Q: The target is a DUF3263 domain-containing protein, or possibly one domain of it: MNIAEALELERMWWRLLGAKDEAIRERFGLSPVRYYQQLNAIIETPEALALDAQTVNRLRRIRGLKWS

The starting binder is a nanobody of 126 residues: DVQLVESGGGLVQAGGSLRVSCAASGRTSSLVTMGWFRQAPGKEREFVAAIDLSDGETYYADSVKGRFTISRDSAKNTVYLQMNSLKPEDTAVYYCAAIRRGSPLSSNPAAMFNYWGQGTQVTVSS

In silico complex, binder last:
């Protein structure tokens, strides 16, 4: 899954109101389970942090990971 | 261990304004996000607005953007939803909700939001 495209979707999460699973399938060809497995790994990478620190830090806070 | 209590609901004329409040009590230091959902009769619960308690970023559903404002007090234990230019379509029970640190990432709000209030009725008459 492309890191930049995943973070773009996560910036829009609040606006997708129950349609996020369809957007995941359409954009990535992934099941939601597989998407979140990959997303959980992506948000711990320095590459993702460099691309969109605000989004990555928000997702890390939700998961209880240590971040500023 | 966290309780959310909404207040400020009521009856208002279309075009009017109303502010609802949500007070959090208990182990509130574990909260990372607070927000509002609403449910109209016969419809599914829908997202309205949220605020990140760390950086203050706000998020809105497209249907309310520009009309509703979410805010918090300096202690971050209370959030407000200022609702302006109200329409009959805004009639719903408004629920306060919160995400606790350590929640899974999910497309399902019920899986991410750990705490929910009892709701406050907002009725917009034409």
């Amino acid at each position: 899954m492309n890191i930049a495209e995943a973070l773009e979707l996560e910036r829009m999460w609040w606006r997708l109101l129950g349609a996020k699973d369809e957007a995941i399938r359409e954009r990535f060809g992934l099941s939601p389970v597989r998407y979140y497995q990959q997303l959980n790994a992506i948000i711990e990478t320095p590459e993702a942090l460099a691309l969109d620190a605000q989004t990555v830090n928000r997702l890390r806070r939700i998961r209880g990971l240590k971040w500023s | 261990d966290v309780q959310l209590v909404e207040s400020g609901g009521g009856l208002v004329q279309a075009g009017g304004s109303l502010r609802v409040s949500c007070a959090a009590s208990g182990r509130t230091s574990s909260l990372v996000t607070m927000g509002w959902f609403r449910q109209a009769p016969g419809k599914e619960r829908e997202f309205v607005a949220a605020i990140d308690l760390s950086d203050g970023e706000t998020y809105y559903a497209d249907s309310v953007k520009g009309r509703f404002t979410i805010s918090r007090d300096s202690a971050k234990n209370t959030v407000y939803l200022q609702m302006n230019s109200l329409k009959p379509e805004d009639t719903a029970v408004y629920y306060c909700a919160a995400i606790r640190r350590g929640s899974p990432l999910s497309s399902n709000p019920a899986a991410m939001f750990n705490y929910w209030g009892q709701g406050t009725q907002v009725t917009v008459s034409s």

Where do they meet?

A: At a mostly helical site, where the target's hydrophobic W13, W14, L17, Y36 and I62 lie among its positively charged R15, K20, R58, R61 and R63. All structures and changes in binding here are computed, not measured. Numbering is sequential along each chain, with no antibody scheme. Each round is compared with the reference, the best design so far.

Q: The binder's Y59, in CDR2, rests against target W14 and R58. Does Y59W weaken the interaction?

A: No, the predicted interaction is essentially unaffected, and the starting design remains the reference. The tryptophan keeps target R58 but exchanges W14 for W13, perhaps an even trade.

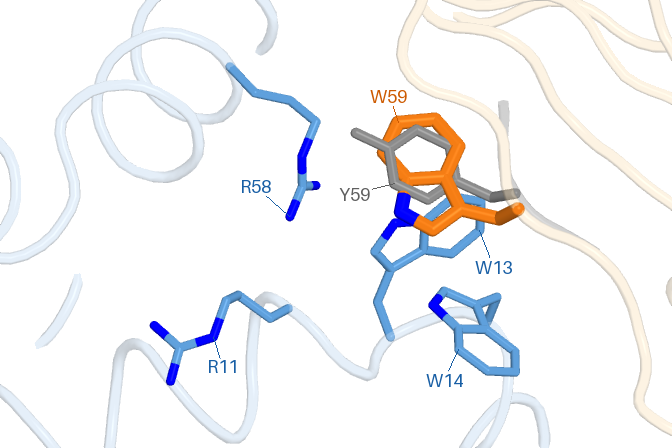
Y59W is shown with the old side chain gray, the new one orange, and target W13, W14 and R58 blue. Each close-up shows one of several predicted models, with close polar atoms joined by dashes; the discussion ignores those that don't recur across predictions.

Q: Next come E57N in CDR2 and S103W, P104L and L105I in CDR3. Binder E57 hydrogen-bonds to target Q54, S103 bonds backbone to backbone with target I62, P104 has no stable contact, and L105 nestles among target Y36, L39, L59, I62 and R63. Is binding up, down or flat?

A: Sharply down in the prediction, with no reliable placement of the binder. No single replacement can be blamed.

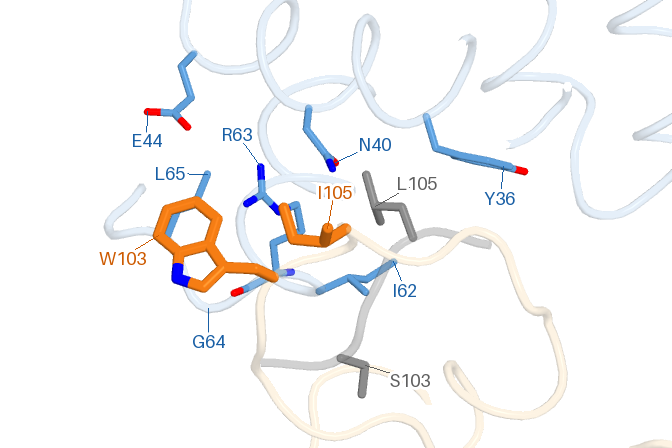
L105I and S103W are laid onto the earlier pose near target Y36, I62 and R63.

Q: The binder's D55, in CDR2, forms a salt bridge with target R61. Is binding tighter, looser or the same with D55I?

A: Much looser, as modelled, and no dependable complex emerges. Isoleucine cannot pair with arginine, so losing the acidic group is a plausible cause.

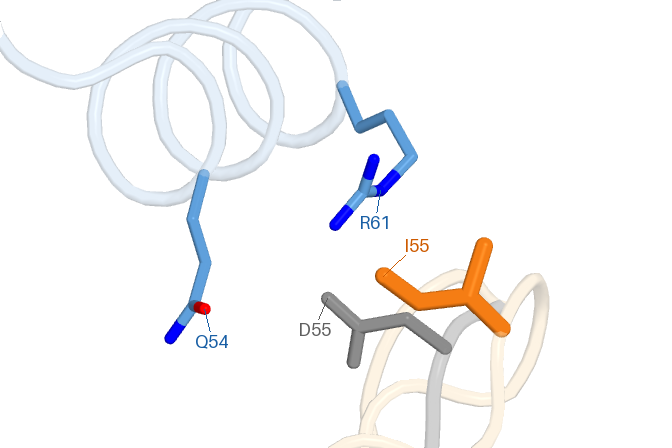
D55I is shown beside target Q54 and R61.

Q: Take S54Q, Y59W, S103Q and N108D together. Binder S54 touches target R61, Y59 meets target W14 and R58, S103 bonds to target I62, and N108 has no lasting partner. Can the set be regarded as beneficial?

A: Yes, it is predicted to help and becomes the reference. Binder W59 now spans target W13, W14 and R58, while binder Q54 and Q103 keep the earlier contacts and D108 stays free. Broader aromatic packing may contribute, but Y59W alone was neutral, so the credit stays with the set.

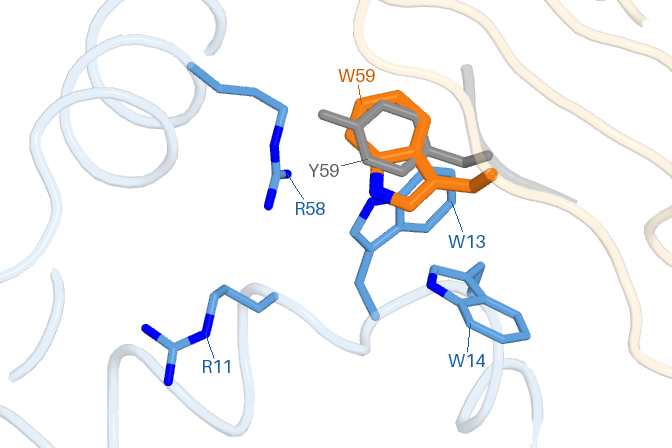
Y59W is shown among target W13, W14 and R58.

Q: The binder's new Q54 lies against target R61. What's the likely effect of Q54Y?

A: A predicted gain in binding, and it is carried forward. The tyrosine keeps target R61 and also reaches W67, probably because its ring offers a broad face to both arginine and tryptophan.

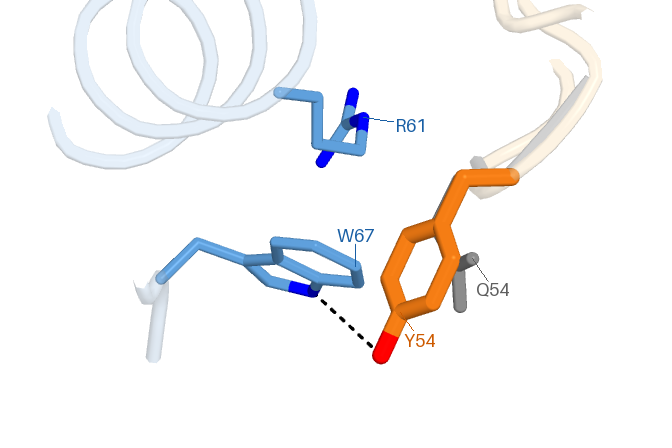
Q54Y is shown with target R61 and W67.

Q: In CDR3, R100 grazes target I62, G102 bonds to that residue's backbone, S107 touches target K20 and hydrogen-bonds to D21 and Y36, and F113 meets target W13. Do R100F, G102W, S107T and F113L weaken the interaction?

A: Yes, the computed interaction weakens greatly, leaving no trustworthy pose. Tryptophan in place of glycine may distort the backbone pairing, though the other replacements could matter as much.

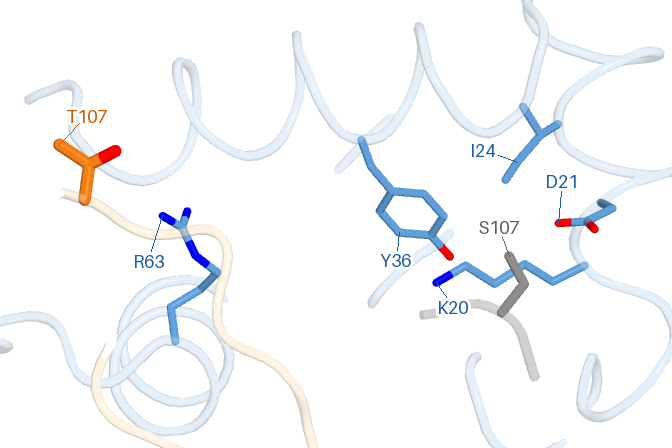
S107T is superimposed on the earlier pose near target K20, D21 and Y36.

Q: Binder Y54 contacts target R61 and W67. Up, down or flat after Y54F?

A: Predicted binding is down. Phenylalanine keeps both partners, while binder M112 loses contact with target W13. The hydroxyl seems useful, although the local contacts do not show why.

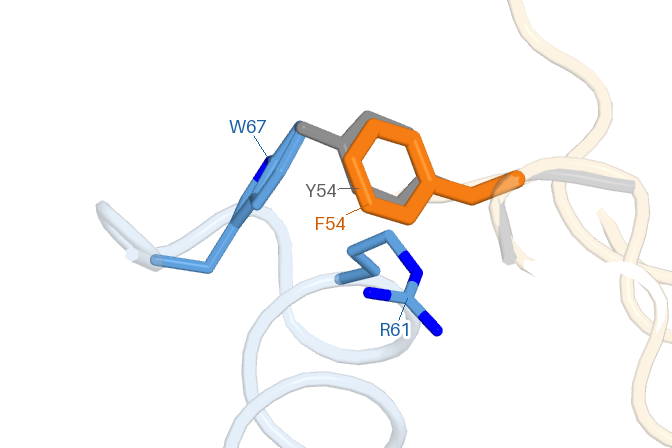
Y54F is shown next to target R61 and W67.

Q: In CDR3, S106 brushes target Y36 and M112 leans on target W13. What is the verdict on S106T with M112R: tighter, looser or the same?

A: Tighter by prediction, making this the reference. Binder T106 still only brushes target Y36, and R112 sits near the like charges of target K20 and R58, so neither explains the gain directly. The loop may settle differently: binder D108 gains a hydrogen bond to the backbone of target G18, and the backbone of binder L105 gains one to target N40, though its packing against Y36 and L39 is lost.

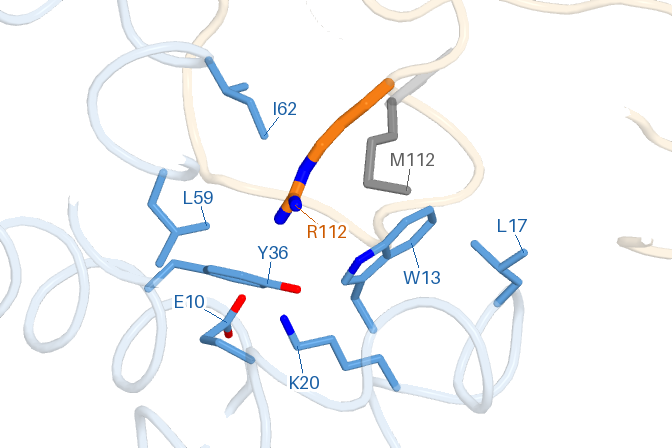
M112R is shown near target W13, L17, K20 and Y36.

Q: Now Y54P, I99L, R101K and F113Y. Binder Y54 meets target R61 and W67, I99 skims target I62, R101 skims all three, and F113 rests on target W13. Are these beneficial?

A: No, they are predicted to be highly detrimental, and the binder has no convincing placement. Proline removes the aromatic ring and constrains CDR2, which may be part of the cause.

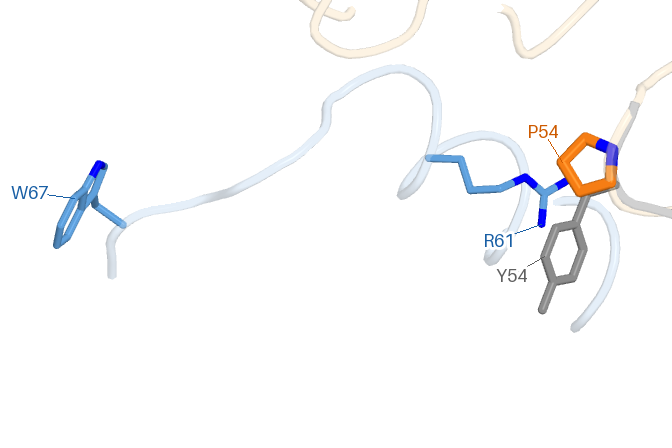
Y54P is shown with target R61 and W67.

Q: Binder D52 makes a salt bridge with target R61, and binder R101 lightly touches target R61, I62 and W67. What's the likely effect of D52T with R101D?

A: A large expected loss, with no reliable structure to inspect. Removing the salt bridge is a reasonable suspect, but this round does not isolate it.

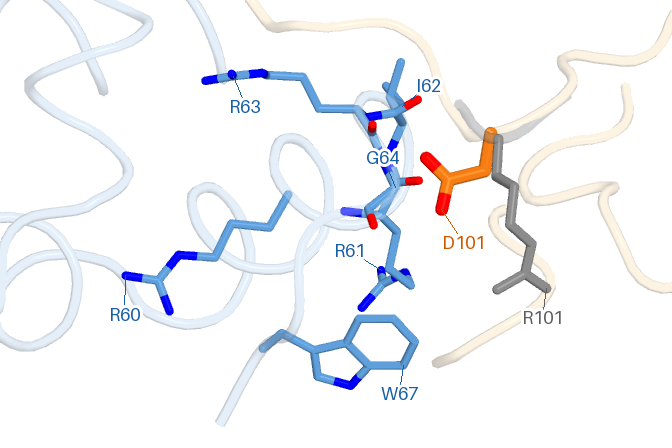
R101D is laid onto the earlier pose beside target R61, I62 and W67.

Q: Binder D52 pairs with target R61, G102 bonds to target I62, L105 contacts target N40, L59, I62 and R63, and F113 meets target W13. Do D52H, G102A, L105Q and F113L weaken the interaction?

A: Yes, severely in the prediction, and the pose is uncertain. Giving up a charge pair and hydrophobic packing together may be too costly.

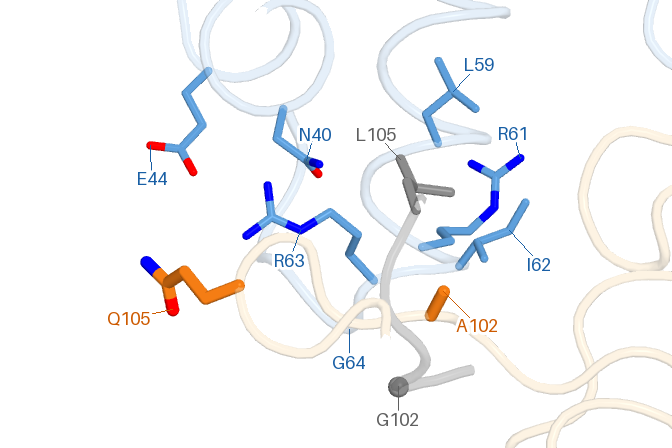
L105Q and G102A are overlaid on the earlier pose near target N40, L59, I62 and R63.

Q: Next are E57T, R101Q, G102D and T106L. Binder E57 and G102 hydrogen-bond to target Q54 and I62 respectively, while binder R101 and T106 make only glancing contacts. Up, down or flat?

A: Far down, as computed. Binder D102 keeps the backbone bond and adds one to target W67, but binder T57 loses the bond to target Q54, and Q101 no longer reaches target W67. Those losses may outweigh the additions.

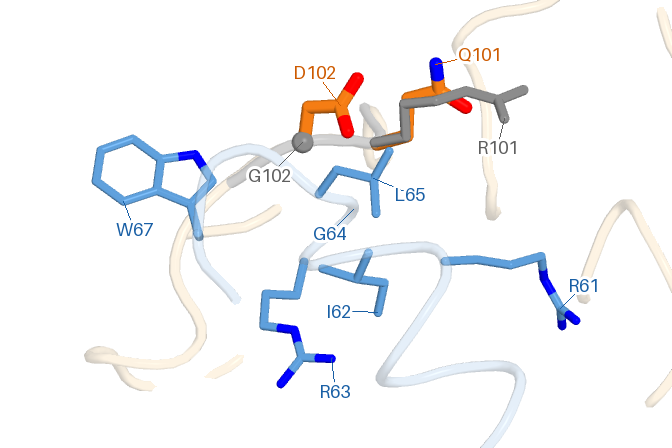
G102D and R101Q are shown with target R61, I62 and W67.

Q: Binder R101 only skims target R61, I62 and W67. Tighter, looser or the same with R101Y alone?

A: Much looser, by prediction. Tyrosine still skims target R61 and I62, but elsewhere binder F37 and F47 lose target L17, and W59 loses target W14. The local contacts hardly explain so large a drop; arginine may help set the loop's shape and thus the binder's orientation.

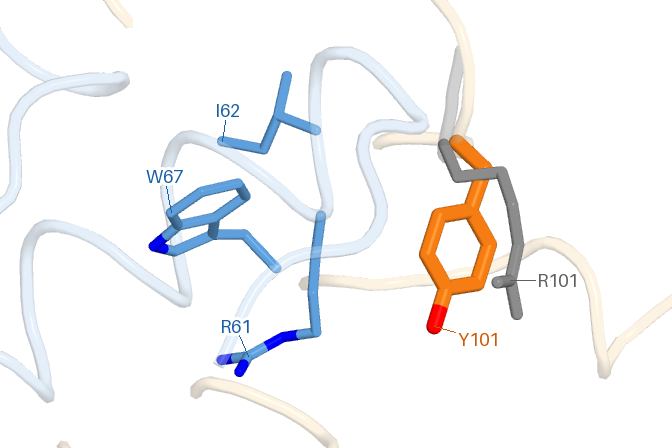
R101Y is shown beside target R61, I62 and W67.

Q: Binder L105 fits against target L59, I62 and R63, and D108 hydrogen-bonds to the backbone of target G18, A19 and K20. Can L105I with D108S be considered beneficial?

A: No, the pair is modelled as strongly detrimental. Binder I105 keeps target I62 and gains Y36 but loses L59 and R63. Binder S108 gives up those backbone bonds, instead touching target K20 and bonding to Y36. Either change could unseat CDR3.

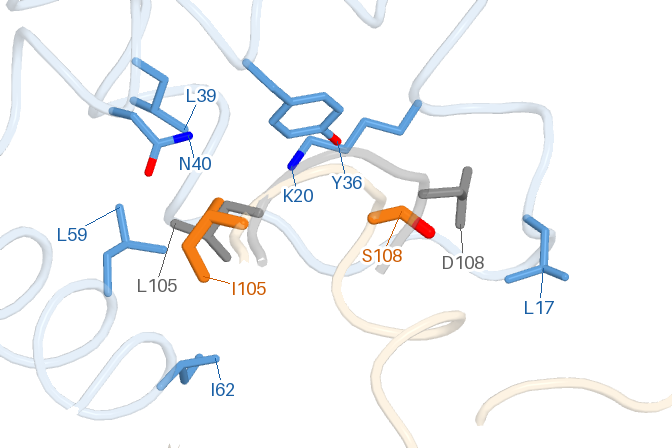
L105I and D108S are shown with target K20, Y36, N40, L59 and I62.

Q: Binder T106 makes scant contact with target Y36. What's the likely effect of T106D?

A: A computed gain in binding, and the variant becomes the reference. The contacts are unchanged and offer no explanation. Negative charge may suit this arginine-rich site at longer range.

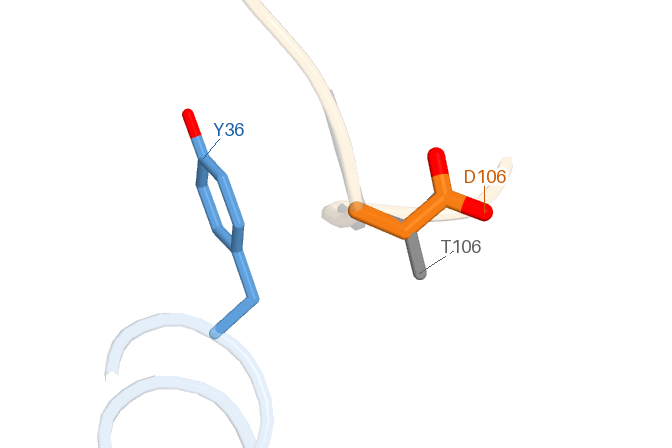
T106D is shown near target Y36.

Q: Binder V32, in CDR1, touches target R61, and F113 lies against target W13. Do V32A and F113Y weaken the interaction?

A: Yes, the predicted weakening is large. Binder A32 merely grazes target I62, Y113 has no stable partner, and framework packing against target W14 and L17 is lost. A shorter side chain and a more polar ring could each spoil the fit.

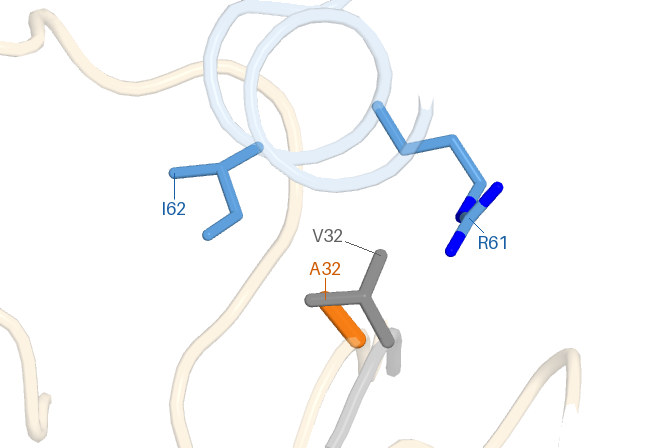
V32A is shown beside target R61 and I62.

Q: Binder G102 bonds to target I62, D106 brushes target Y36, S107 bonds to that tyrosine, and D108 holds the target backbone from G18 to K20. Up, down or flat after G102S, D106F, S107L and D108F?

A: Steeply down in the prediction, without a credible pose. Phenylalanine supplies neither the charge nor the side-chain hydrogen bonds of aspartate, which probably contributes.

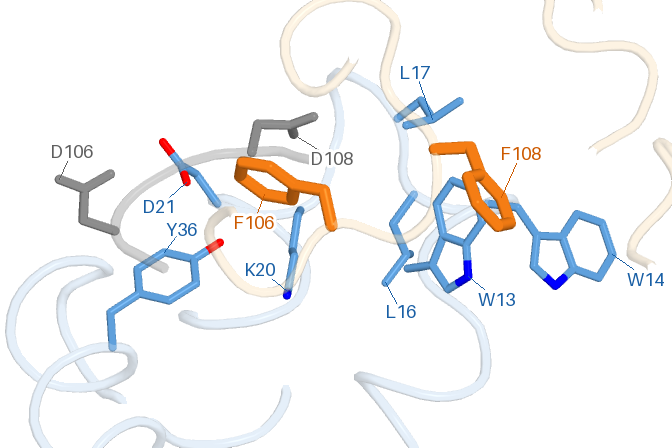
D108F and D106F are laid onto the earlier pose near target L17, K20 and Y36.

Q: Binder E57 touches and hydrogen-bonds to target Q54. Tighter, looser or the same with E57Y?

A: Far looser, as modelled. The tyrosine lies against target R58 instead, and binder V32, F37 and F47 lose target R61, L17 and W14 respectively. The glutamate's bond or charge may help keep the binder aligned.

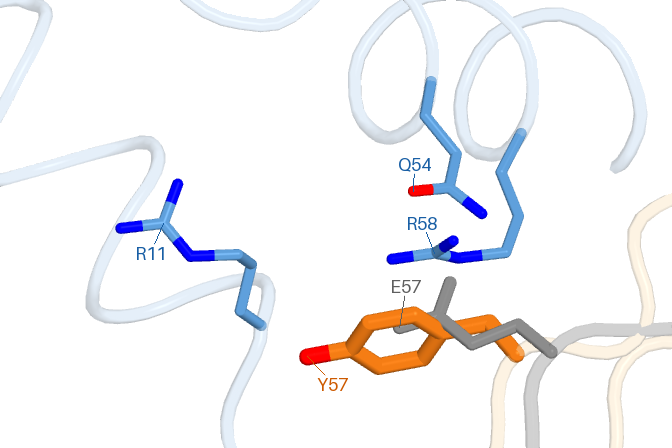
E57Y is shown with target R11, Q54 and R58.

Q: Which design is best overall?

A: The one carrying S54Y, Y59W, S103Q, S106D, N108D and M112R. It is predicted to bind far better than the start, with a confidently modelled interface.

Its sequence is: DVQLVESGGGLVQAGGSLRVSCAASGRTSSLVTMGWFRQAPGKEREFVAAIDLYDGETWYADSVKGRFTISRDSAKNTVYLQMNSLKPEDTAVYYCAAIRRGQPLDSDPAARFNYWGQGTQVTVSS

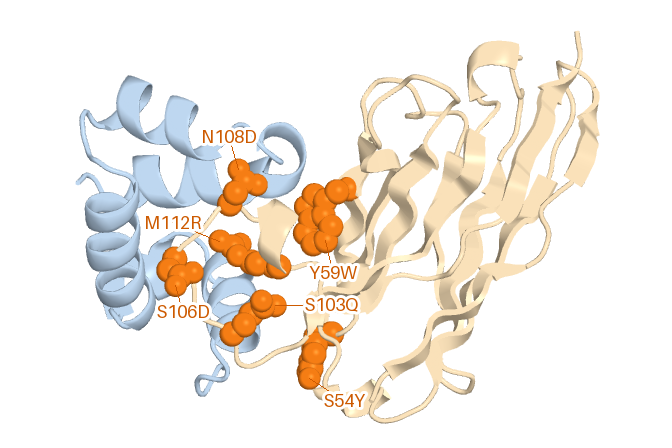
The final complex shows the target in pale blue, the binder in pale orange, and side chains that differ from the start as orange spheres.

Q: What does this target want from a binder?

A: The predictions favor acidic and aromatic side chains in CDR2. Binder D52 pairs with target R61, while D55 and E57 hydrogen-bond to target Q54 in the final design. Binder Y54 covers target R61 and W67. The target's W13, W14 and L17 patch takes aromatic packing from binder F37, F47, W59 and F113.

In CDR3, they favor G102 and Q103 bonding to the backbone of target I62, leucine at 105 against target L59, I62 and R63, aspartate at 108 for the target's G18 to K20 backbone, and another aspartate at 106.

They argue against hydrophobic replacements for binder D55 or E57, removing the hydroxyl of Y54, and tyrosine in place of R101, however light its contacts look. Replacements at binder V32, D52, G102, L105, S107 and F113 also fare poorly, but only appear in combinations, so their individual roles are less certain.